User: What is the target, and where does the binder sit?

Model: It is a plasmid stabilization protein from Flavobacteriales, possibly just one domain. A 75-residue minibinder lays two helices against a site made of target helices and a strand. All structures and binding outcomes here are computed, not measured.

User: The target sequence is: MKVIYSKNALITLHEIIEFLEYRWTEKEIQNLNNDLEKLIESLRDKIISYPKIDSKANLRFAFIGKKQIKVFFETHNDSVEILLFWANKKDPKHLKFLLNLK

The starting binder is: SPAAKLRKFLAIMRDIKASIEVVKRELAEQGGSAQNLEDIRILEKFFRTLNRLERLYERIVRKMEREEARQQQNQ

The predicted pose of the binder on its target:
């Protein structure tokens, strides 16, 4: 299974990493990195089939960073596209705008 | 092993870097709108950040690998 990063995913991940570096917390960057690695491996293994939950939605999310960050992704037959890294407390209207692609 | 897990994360960082280059090319092909140029600049900054982090974690993983190899030989 191929993992694809959208432009918005790349930009929002950069913002998160930049924020963590500003705080000068290498342990938090390492923890984020470990959580991301586990998520990517889980997505690549695709041992669990993803049942259709909603007629409109292949959209799902996972928490990383002690539930501080939602990772939104879409599943497809041969790939997973990571759409956005979203820190909690951000404006929900902006979130809906960025996910308008669903 | 801890070193192997960190090597897998380094591979993810390289995949992200490759994705940055693809997205930059796509934005450049769409033309030079102000938003596209700003997005390219942001992605270039992220690429530099990932390069710096990759160098840091490569040093860490090489140290881990040396320690793992020593433990395998000390029997």
């Amino acid at each position: 299974m191929k993992v694809i990063y959208s432009k918005n995913a790349l930009i929002t991940l950069h913002e998160i990493i930049e924020f963590l570096e500003y705080r000068w917390t290498e342990k938090e960057i390492q923890n984020l990195n470990n959580d991301l690695e586990k998520l990517i491996e889980s997505l690549r293994d695709k041992i669990i089939s993803y049942p259709k939950i909603d007629s409109k939605a292949n959209l799902r999310f996972a928490f990383i960073g002690k539930k501080q960050i939602k990772v939104f992704f879409e599943t497809h037959n041969d790939s997973v596209e990571i759409l956005l890294f979203w820190a909690n407390k951000k404006d929900p209207k902006h979130l809906k705008f960025l996910l308008n692609l669903k | 092993s801890p070193a192997a897990k960190l090597r897998k994360f380094l591979a993810i960082m390289r995949d992200i870097k490759a994705s940055i280059e693809v997205v930059k090319r796509e934005l450049a092909e769409q033309g030079g709108s102000a938003q596209n140029l700003e997005d390219i600049r942001i992605l270039e900054k992220f690429f530099r950040t990932l390069n710096r982090l990759e160098r840091l974690y490569e040093r860490i993983v090489r140290k881990m690998e040396r320690e793992e190899a020593r433990q395998q030989q000390n029997q």

Is changing binder Phe46 to Tyr predicted to make binding stronger, weaker or no different?

Model: Weaker. Phe46, on the binder's second helix, rests against target Leu10, Leu13, His14 and Ile17. Tyr loses Ile17, and binder Tyr57 loses its hydrogen bond to target Asn33. A hydroxyl probably suits this largely nonpolar patch poorly. The starting binder remains the working design.

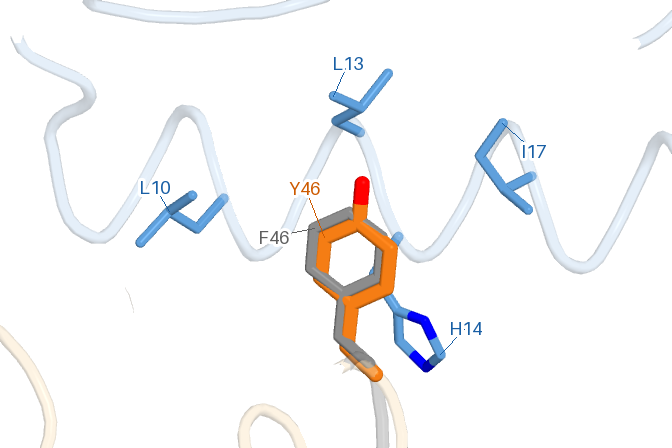
Phe46 to Tyr beside target Leu10, Leu13, His14 and Ile17, with the old side chain gray, the new one orange and target residues blue. Dashes in these pictures mark polar contacts in a single prediction; the description keeps to bonds found in a majority of the models.

User: Can the Ile12 to Val variant out-bind the working design?

Model: No, the prediction is a tie. Ile12, on the first helix, touches target Glu37 and Ile40. The smaller Val trades Ile40 for Leu36, perhaps an even exchange of nonpolar contact. Ile stays.

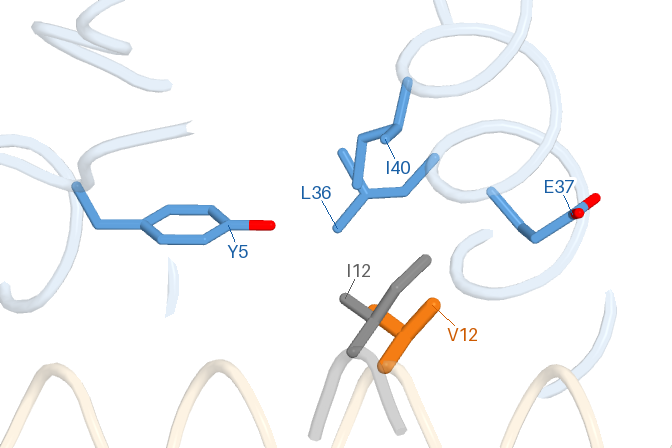
Ile12 to Val, with target Tyr5, Leu36, Glu37 and Ile40.

User: True or false: with Leu27 to Asn, the binder no longer binds as well.

Model: False; predicted binding is about the same. Leu27, on the first helix, leans on target Lys7, and Asn hydrogen-bonds to it instead. Lysine's greasy stem and charged tip can suit either. Binder Lys8 gains a salt bridge to target Glu37, while the Tyr57 bond goes. Leu stays.

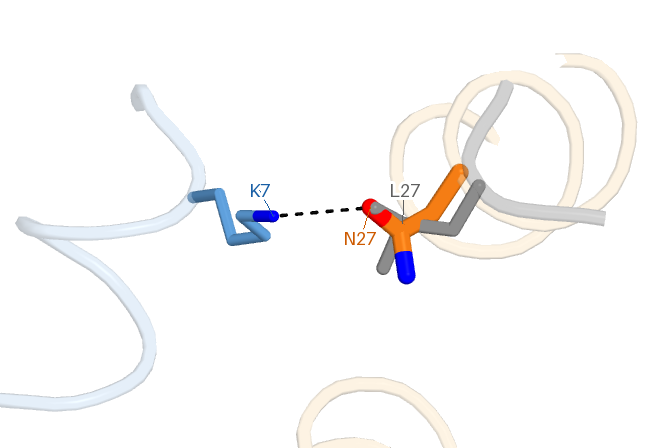
Leu27 to Asn, with target Lys7.

User: With Lys8 to Leu and Leu43 to Trp, does the binder still hold on as well?

Model: No, it is predicted to hold far less well. Lys8, on the first helix, grazed target Glu37 and Glu41, and Leu43, on the second, lay against target Leu10. The variant cannot be placed reliably, so its contacts are unknown. Crowding by Trp or the lost charge could be responsible. Neither change is kept.

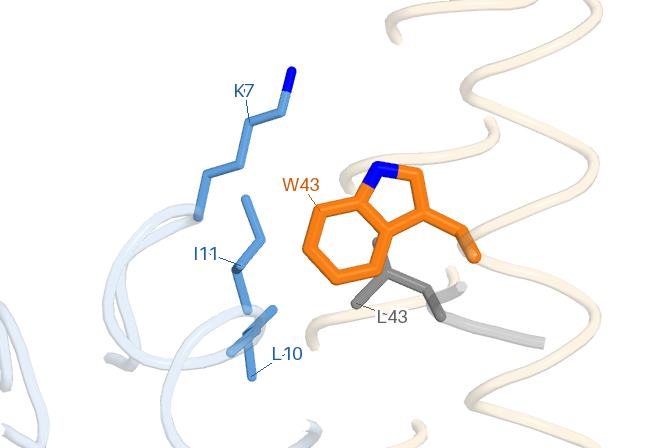
Leu43 to Trp, with target Lys7, Leu10 and Ile11.

User: Would Leu43 to Met disrupt binding?

Model: No, modelled binding looks undisturbed. Flexible, nonpolar Met keeps target Leu10 and reaches Ile11. Binder Asp39 and Ile42 lose Ile11 and the Tyr57 bond goes, so gains and losses may cancel. Leu stays.

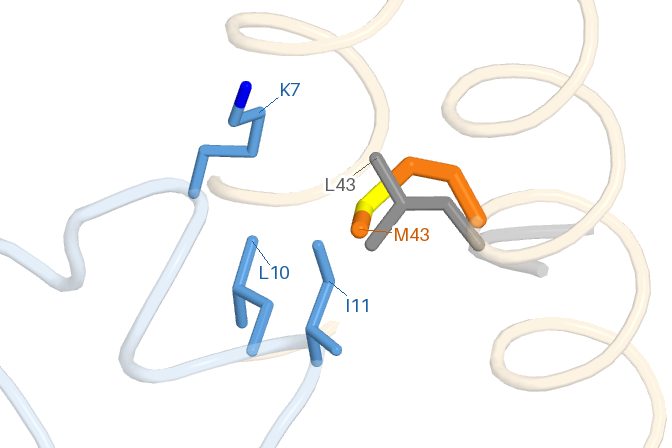
Leu43 to Met, with target Lys7, Leu10 and Ile11.

User: Do Lys5 to Arg and Thr49 to Glu make this a weaker binder?

Model: No, a stronger one by prediction, and it becomes the working design. On the first helix, Lys5 had no steady contact, while Arg brushes target Asn34 and Glu37. On the second, Thr49 only skimmed target His14, Ile17 and Glu21; the longer Glu hydrogen-bonds to His14 and rests on Ile17, despite Glu21's like charge nearby. Binder Lys8 also gains a salt bridge to target Glu41, and binder Phe9 reaches target Leu36. This variant alone cannot divide the credit.

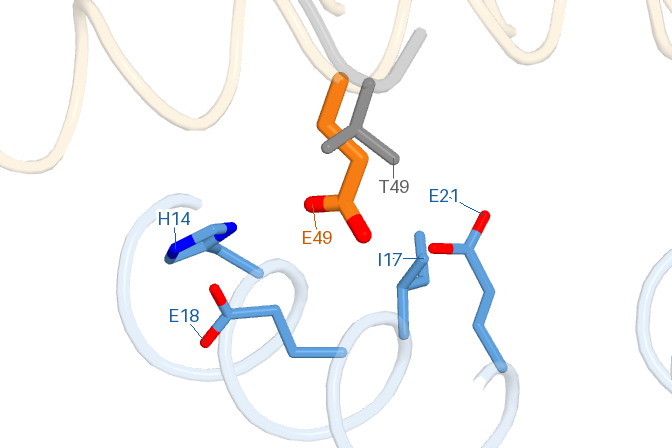
Thr49 to Glu, with target His14, Ile17, Glu18 and Glu21.

User: Stronger, weaker or no different: Lys8 to Tyr with Ser19 to Tyr?

Model: Weaker, as computed. Tyr8 keeps target Glu37 but trades the Glu41 salt bridge for a hydrogen bond to Arg44. On the first helix, Ser19 lay against target Tyr5 and Leu10; the bulkier Tyr19 meets Ile4 and Tyr5 instead. Either the lost charge or the added bulk may hurt, and both changes are dropped.

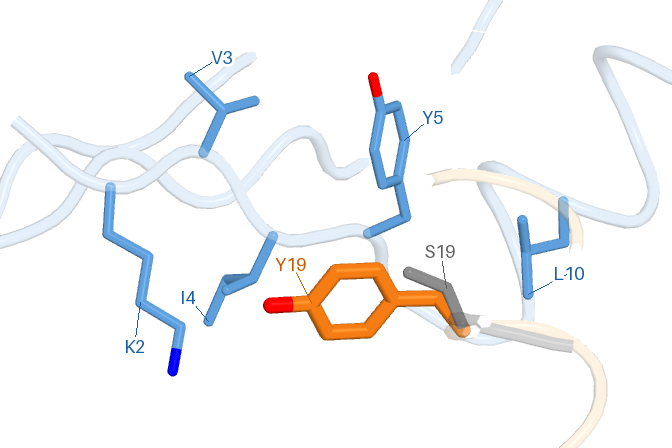
Ser19 to Tyr, with target Val3, Ile4, Tyr5 and Leu10.

User: Can Phe46 to Tyr, made in the current working design, out-bind it?

Model: No, it falls short in the prediction. Tyr keeps only target His14, losing Leu10, Leu13 and Ile17. Salt bridges from binder Lys8 to target Glu41 and binder Arg52 to target Glu21 also go, and new hydrogen bonds from binder Arg5 and Ser19 apparently cannot compensate. Phe stays.

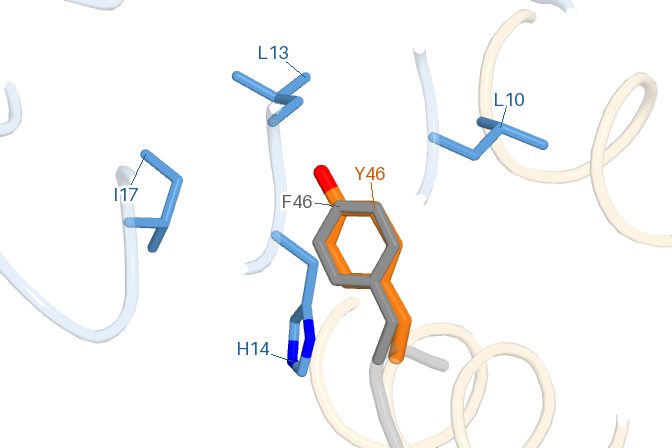
Phe46 to Tyr, with target Leu10, Leu13, His14 and Ile17.

User: True or false: with Ser19 to Gln and Glu49 to Thr, it no longer binds as well.

Model: False; it is expected to bind about as well. Gln19 leaves target Leu10 but lies along Ile4 and Tyr5, its amide hydrogen-bonding to the backbone of Val3 and Tyr5. Thr49 gives up the bond to target His14. The changes may offset each other, or both may matter little. Neither is kept.

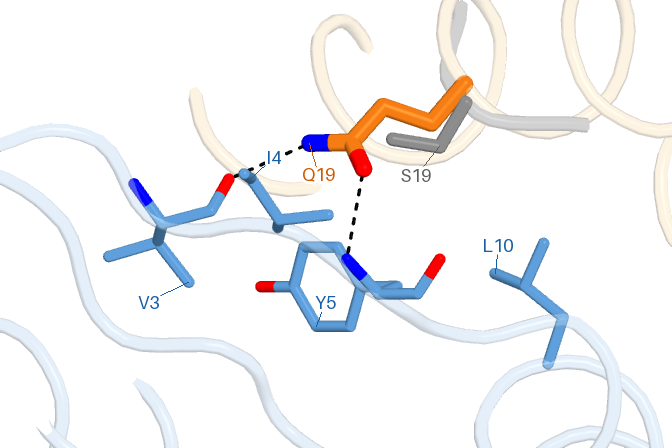
Ser19 to Gln, with target Val3, Ile4, Tyr5 and Leu10.

User: Does the Glu49 to Arg variant still hold on as well?

Model: Yes, just as well in the model. Arg leaves target Ile17 but also hydrogen-bonds to His14, and forms salt bridges with Glu18 and Glu21. The better charge match brings no net gain, perhaps because the Lys8 salt bridge and Tyr57 bond disappear. Glu stays.

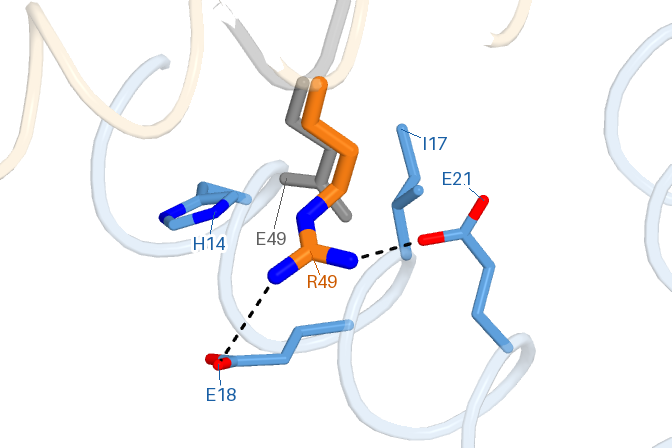
Glu49 to Arg, with target His14, Ile17, Glu18 and Glu21.

User: Would Ile12 to Met disrupt binding?

Model: Yes, predicted binding suffers. Met keeps target Glu37 and shifts from Ile40 to Asn33 and Leu36, while binder Phe9 loses Leu36 and the Tyr57 bond goes. Val also left Ile40, without penalty, so the likelier trouble is a long, unbranched chain intruding on Phe9. Ile stays.

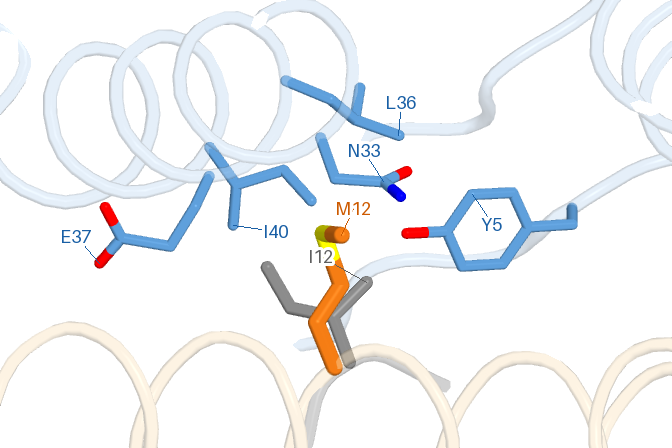
Ile12 to Met, with target Asn33, Leu36, Glu37 and Ile40.

User: Does Phe9 to Tyr make it a weaker binder?

Model: Yes, far weaker by prediction. Phe9, on the first helix, sits against target Asn33 and Leu36. Tyr keeps only Asn33, and the Lys8 salt bridge and Tyr57 bond vanish. Other variants lose these contacts at less cost, so the hydroxyl itself may be hard to accommodate. Phe stays.

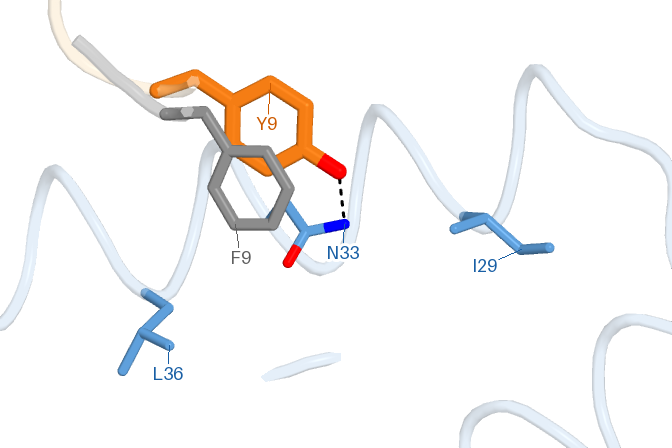
Phe9 to Tyr, with target Ile29, Asn33 and Leu36.

User: Is Arg5 to Lys stronger, weaker or no different?

Model: Weaker, in the model, so Arg stays. This isolated reversal suggests Arg5 contributed to the earlier gain. Both side chains are positive and merely brush target Asn34 and Glu37, so direct contacts don't explain it, though binder Lys8 loses its salt bridge to target Glu41.

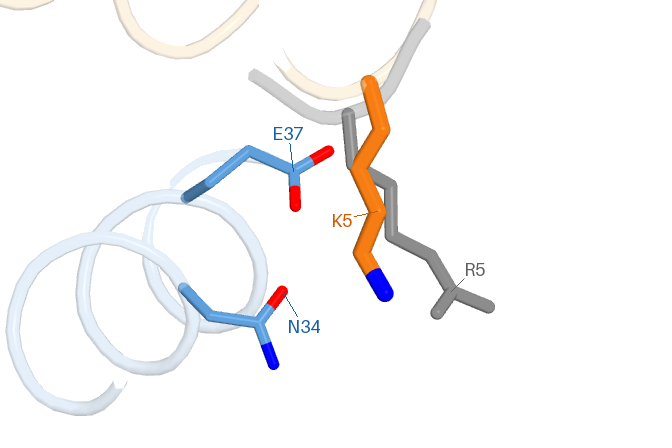
Arg5 to Lys, with target Asn34 and Glu37.

User: Can the variant with Arg5 to Tyr and Leu27 to Gln out-bind the working design?

Model: No, it is predicted to fall short. Tyr5 on the binder hydrogen-bonds to target Asn34, and Gln27 still leans on target Lys7. Binder Leu56 and Tyr57 reach target Glu26, but Phe9, Ile12 and Tyr57 lose target Leu36, Ile40 and Asn33, respectively. Since Asn27 was tolerated, losing Arg5 is the likelier cause, though untested in isolation here. Both changes are dropped.

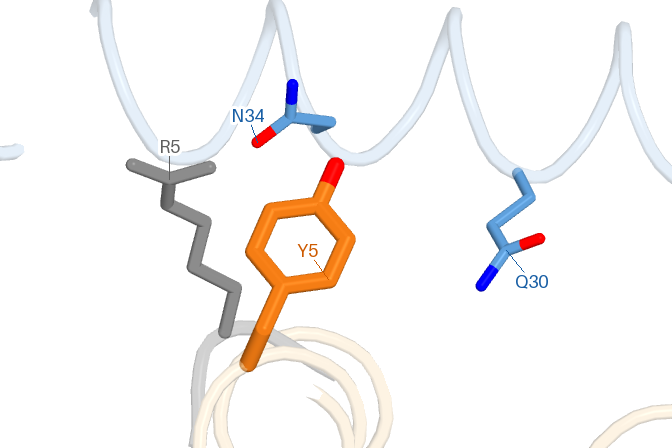
Arg5 to Tyr, with target Gln30 and Asn34.

User: True or false: with Leu53 to Lys, it no longer binds as well.

Model: False; it is predicted to bind far better, and becomes the working design. Leu53, on the second helix, grazed target Ile17 and Glu21. Lys grazes only Ile17, and binder Phe9 loses target Leu36, so the contacts don't explain the gain. Possibly a charged residue suits this rim, near acidic target residues, better than a greasy one.

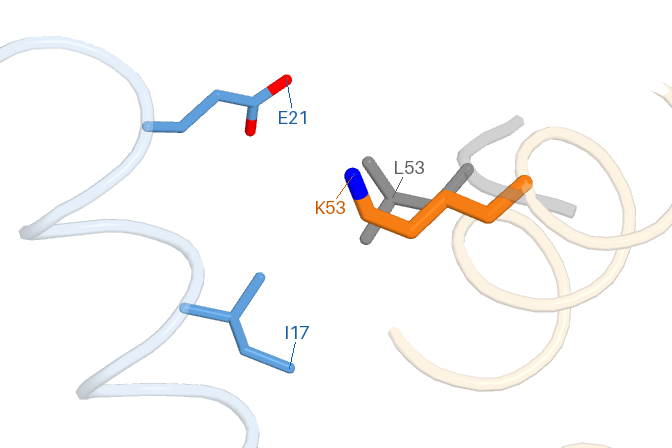
Leu53 to Lys, with target Ile17 and Glu21.

User: With Lys8 to His and Ile20 to Leu, does it still hold on as well?

Model: No, its modelled hold is weaker. The shorter, mostly neutral His hydrogen-bonds to target Glu37 but loses the Glu41 salt bridge. Leu20, on the first helix, touches target Leu10 as Ile did. Lost charge or altered shape could be the cause, and neither change is kept.

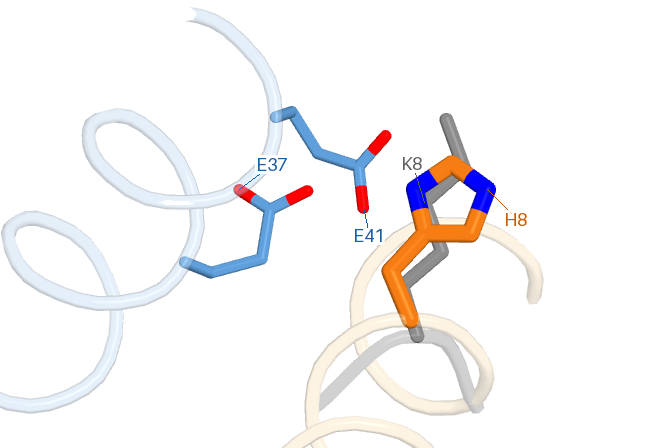
Lys8 to His, with target Glu37 and Glu41.

User: Would Lys8 to His with Phe46 to Ile disrupt binding?

Model: Yes, severely, according to the prediction. His8 again trades the target Glu41 salt bridge for a hydrogen bond to Glu37. Ile46 keeps target His14 but loses Leu10, Leu13 and Ile17. The drop exceeds that of the other His8 variant, suggesting that Ile cannot fill the ring's place. Both changes are dropped.

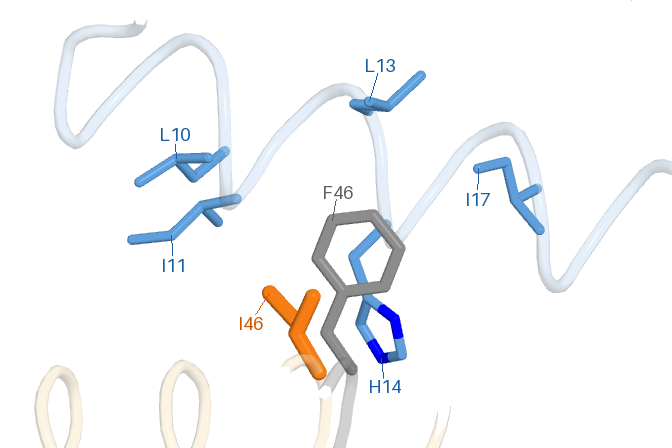
Phe46 to Ile, with target Leu10, Leu13, His14 and Ile17.

User: Which design comes out best overall?

Model: The one carrying Lys5 to Arg, Thr49 to Glu and Leu53 to Lys. It is predicted to bind far better than the start, with a confidently modelled interface.

Its sequence is: SPAARLRKFLAIMRDIKASIEVVKRELAEQGGSAQNLEDIRILEKFFRELNRKERLYERIVRKMEREEARQQQNQ

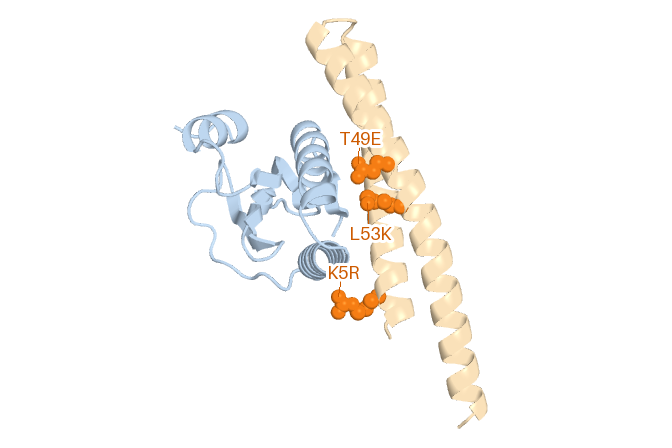
The final complex, with the target pale blue, the binder pale orange and side chains that differ from the start as orange spheres.

User: What does this target want from a binder?

Model: The predictions favor Phe46 against target Leu10, Leu13, His14 and Ile17, and Phe9 by target Asn33. Around them, they favor compact, branched Ile or Val at binder position 12 and Leu or Met at 43. Binder Ile16, Ile20, Val23 and Ile42 add nonpolar contact, and Asp15, Asp39 and Lys45 pair with target Arg44, Lys7 and Glu18, though none was tested alone.

At the edges, they favor Lys53 and Arg5, for reasons the contacts leave unclear; Arg5 even ends up near the like-charged target Lys38. Binder Lys8, facing target Glu37 and Glu41, seems worth keeping, although it was only replaced alongside other changes. Position 49 accepts Glu or Arg bonded to target His14, and 27 accepts Leu or Asn.

They disfavor Tyr at 9 or 46, Met at 12 and, less certainly, Ile at 46 and large rings at 19 or 43.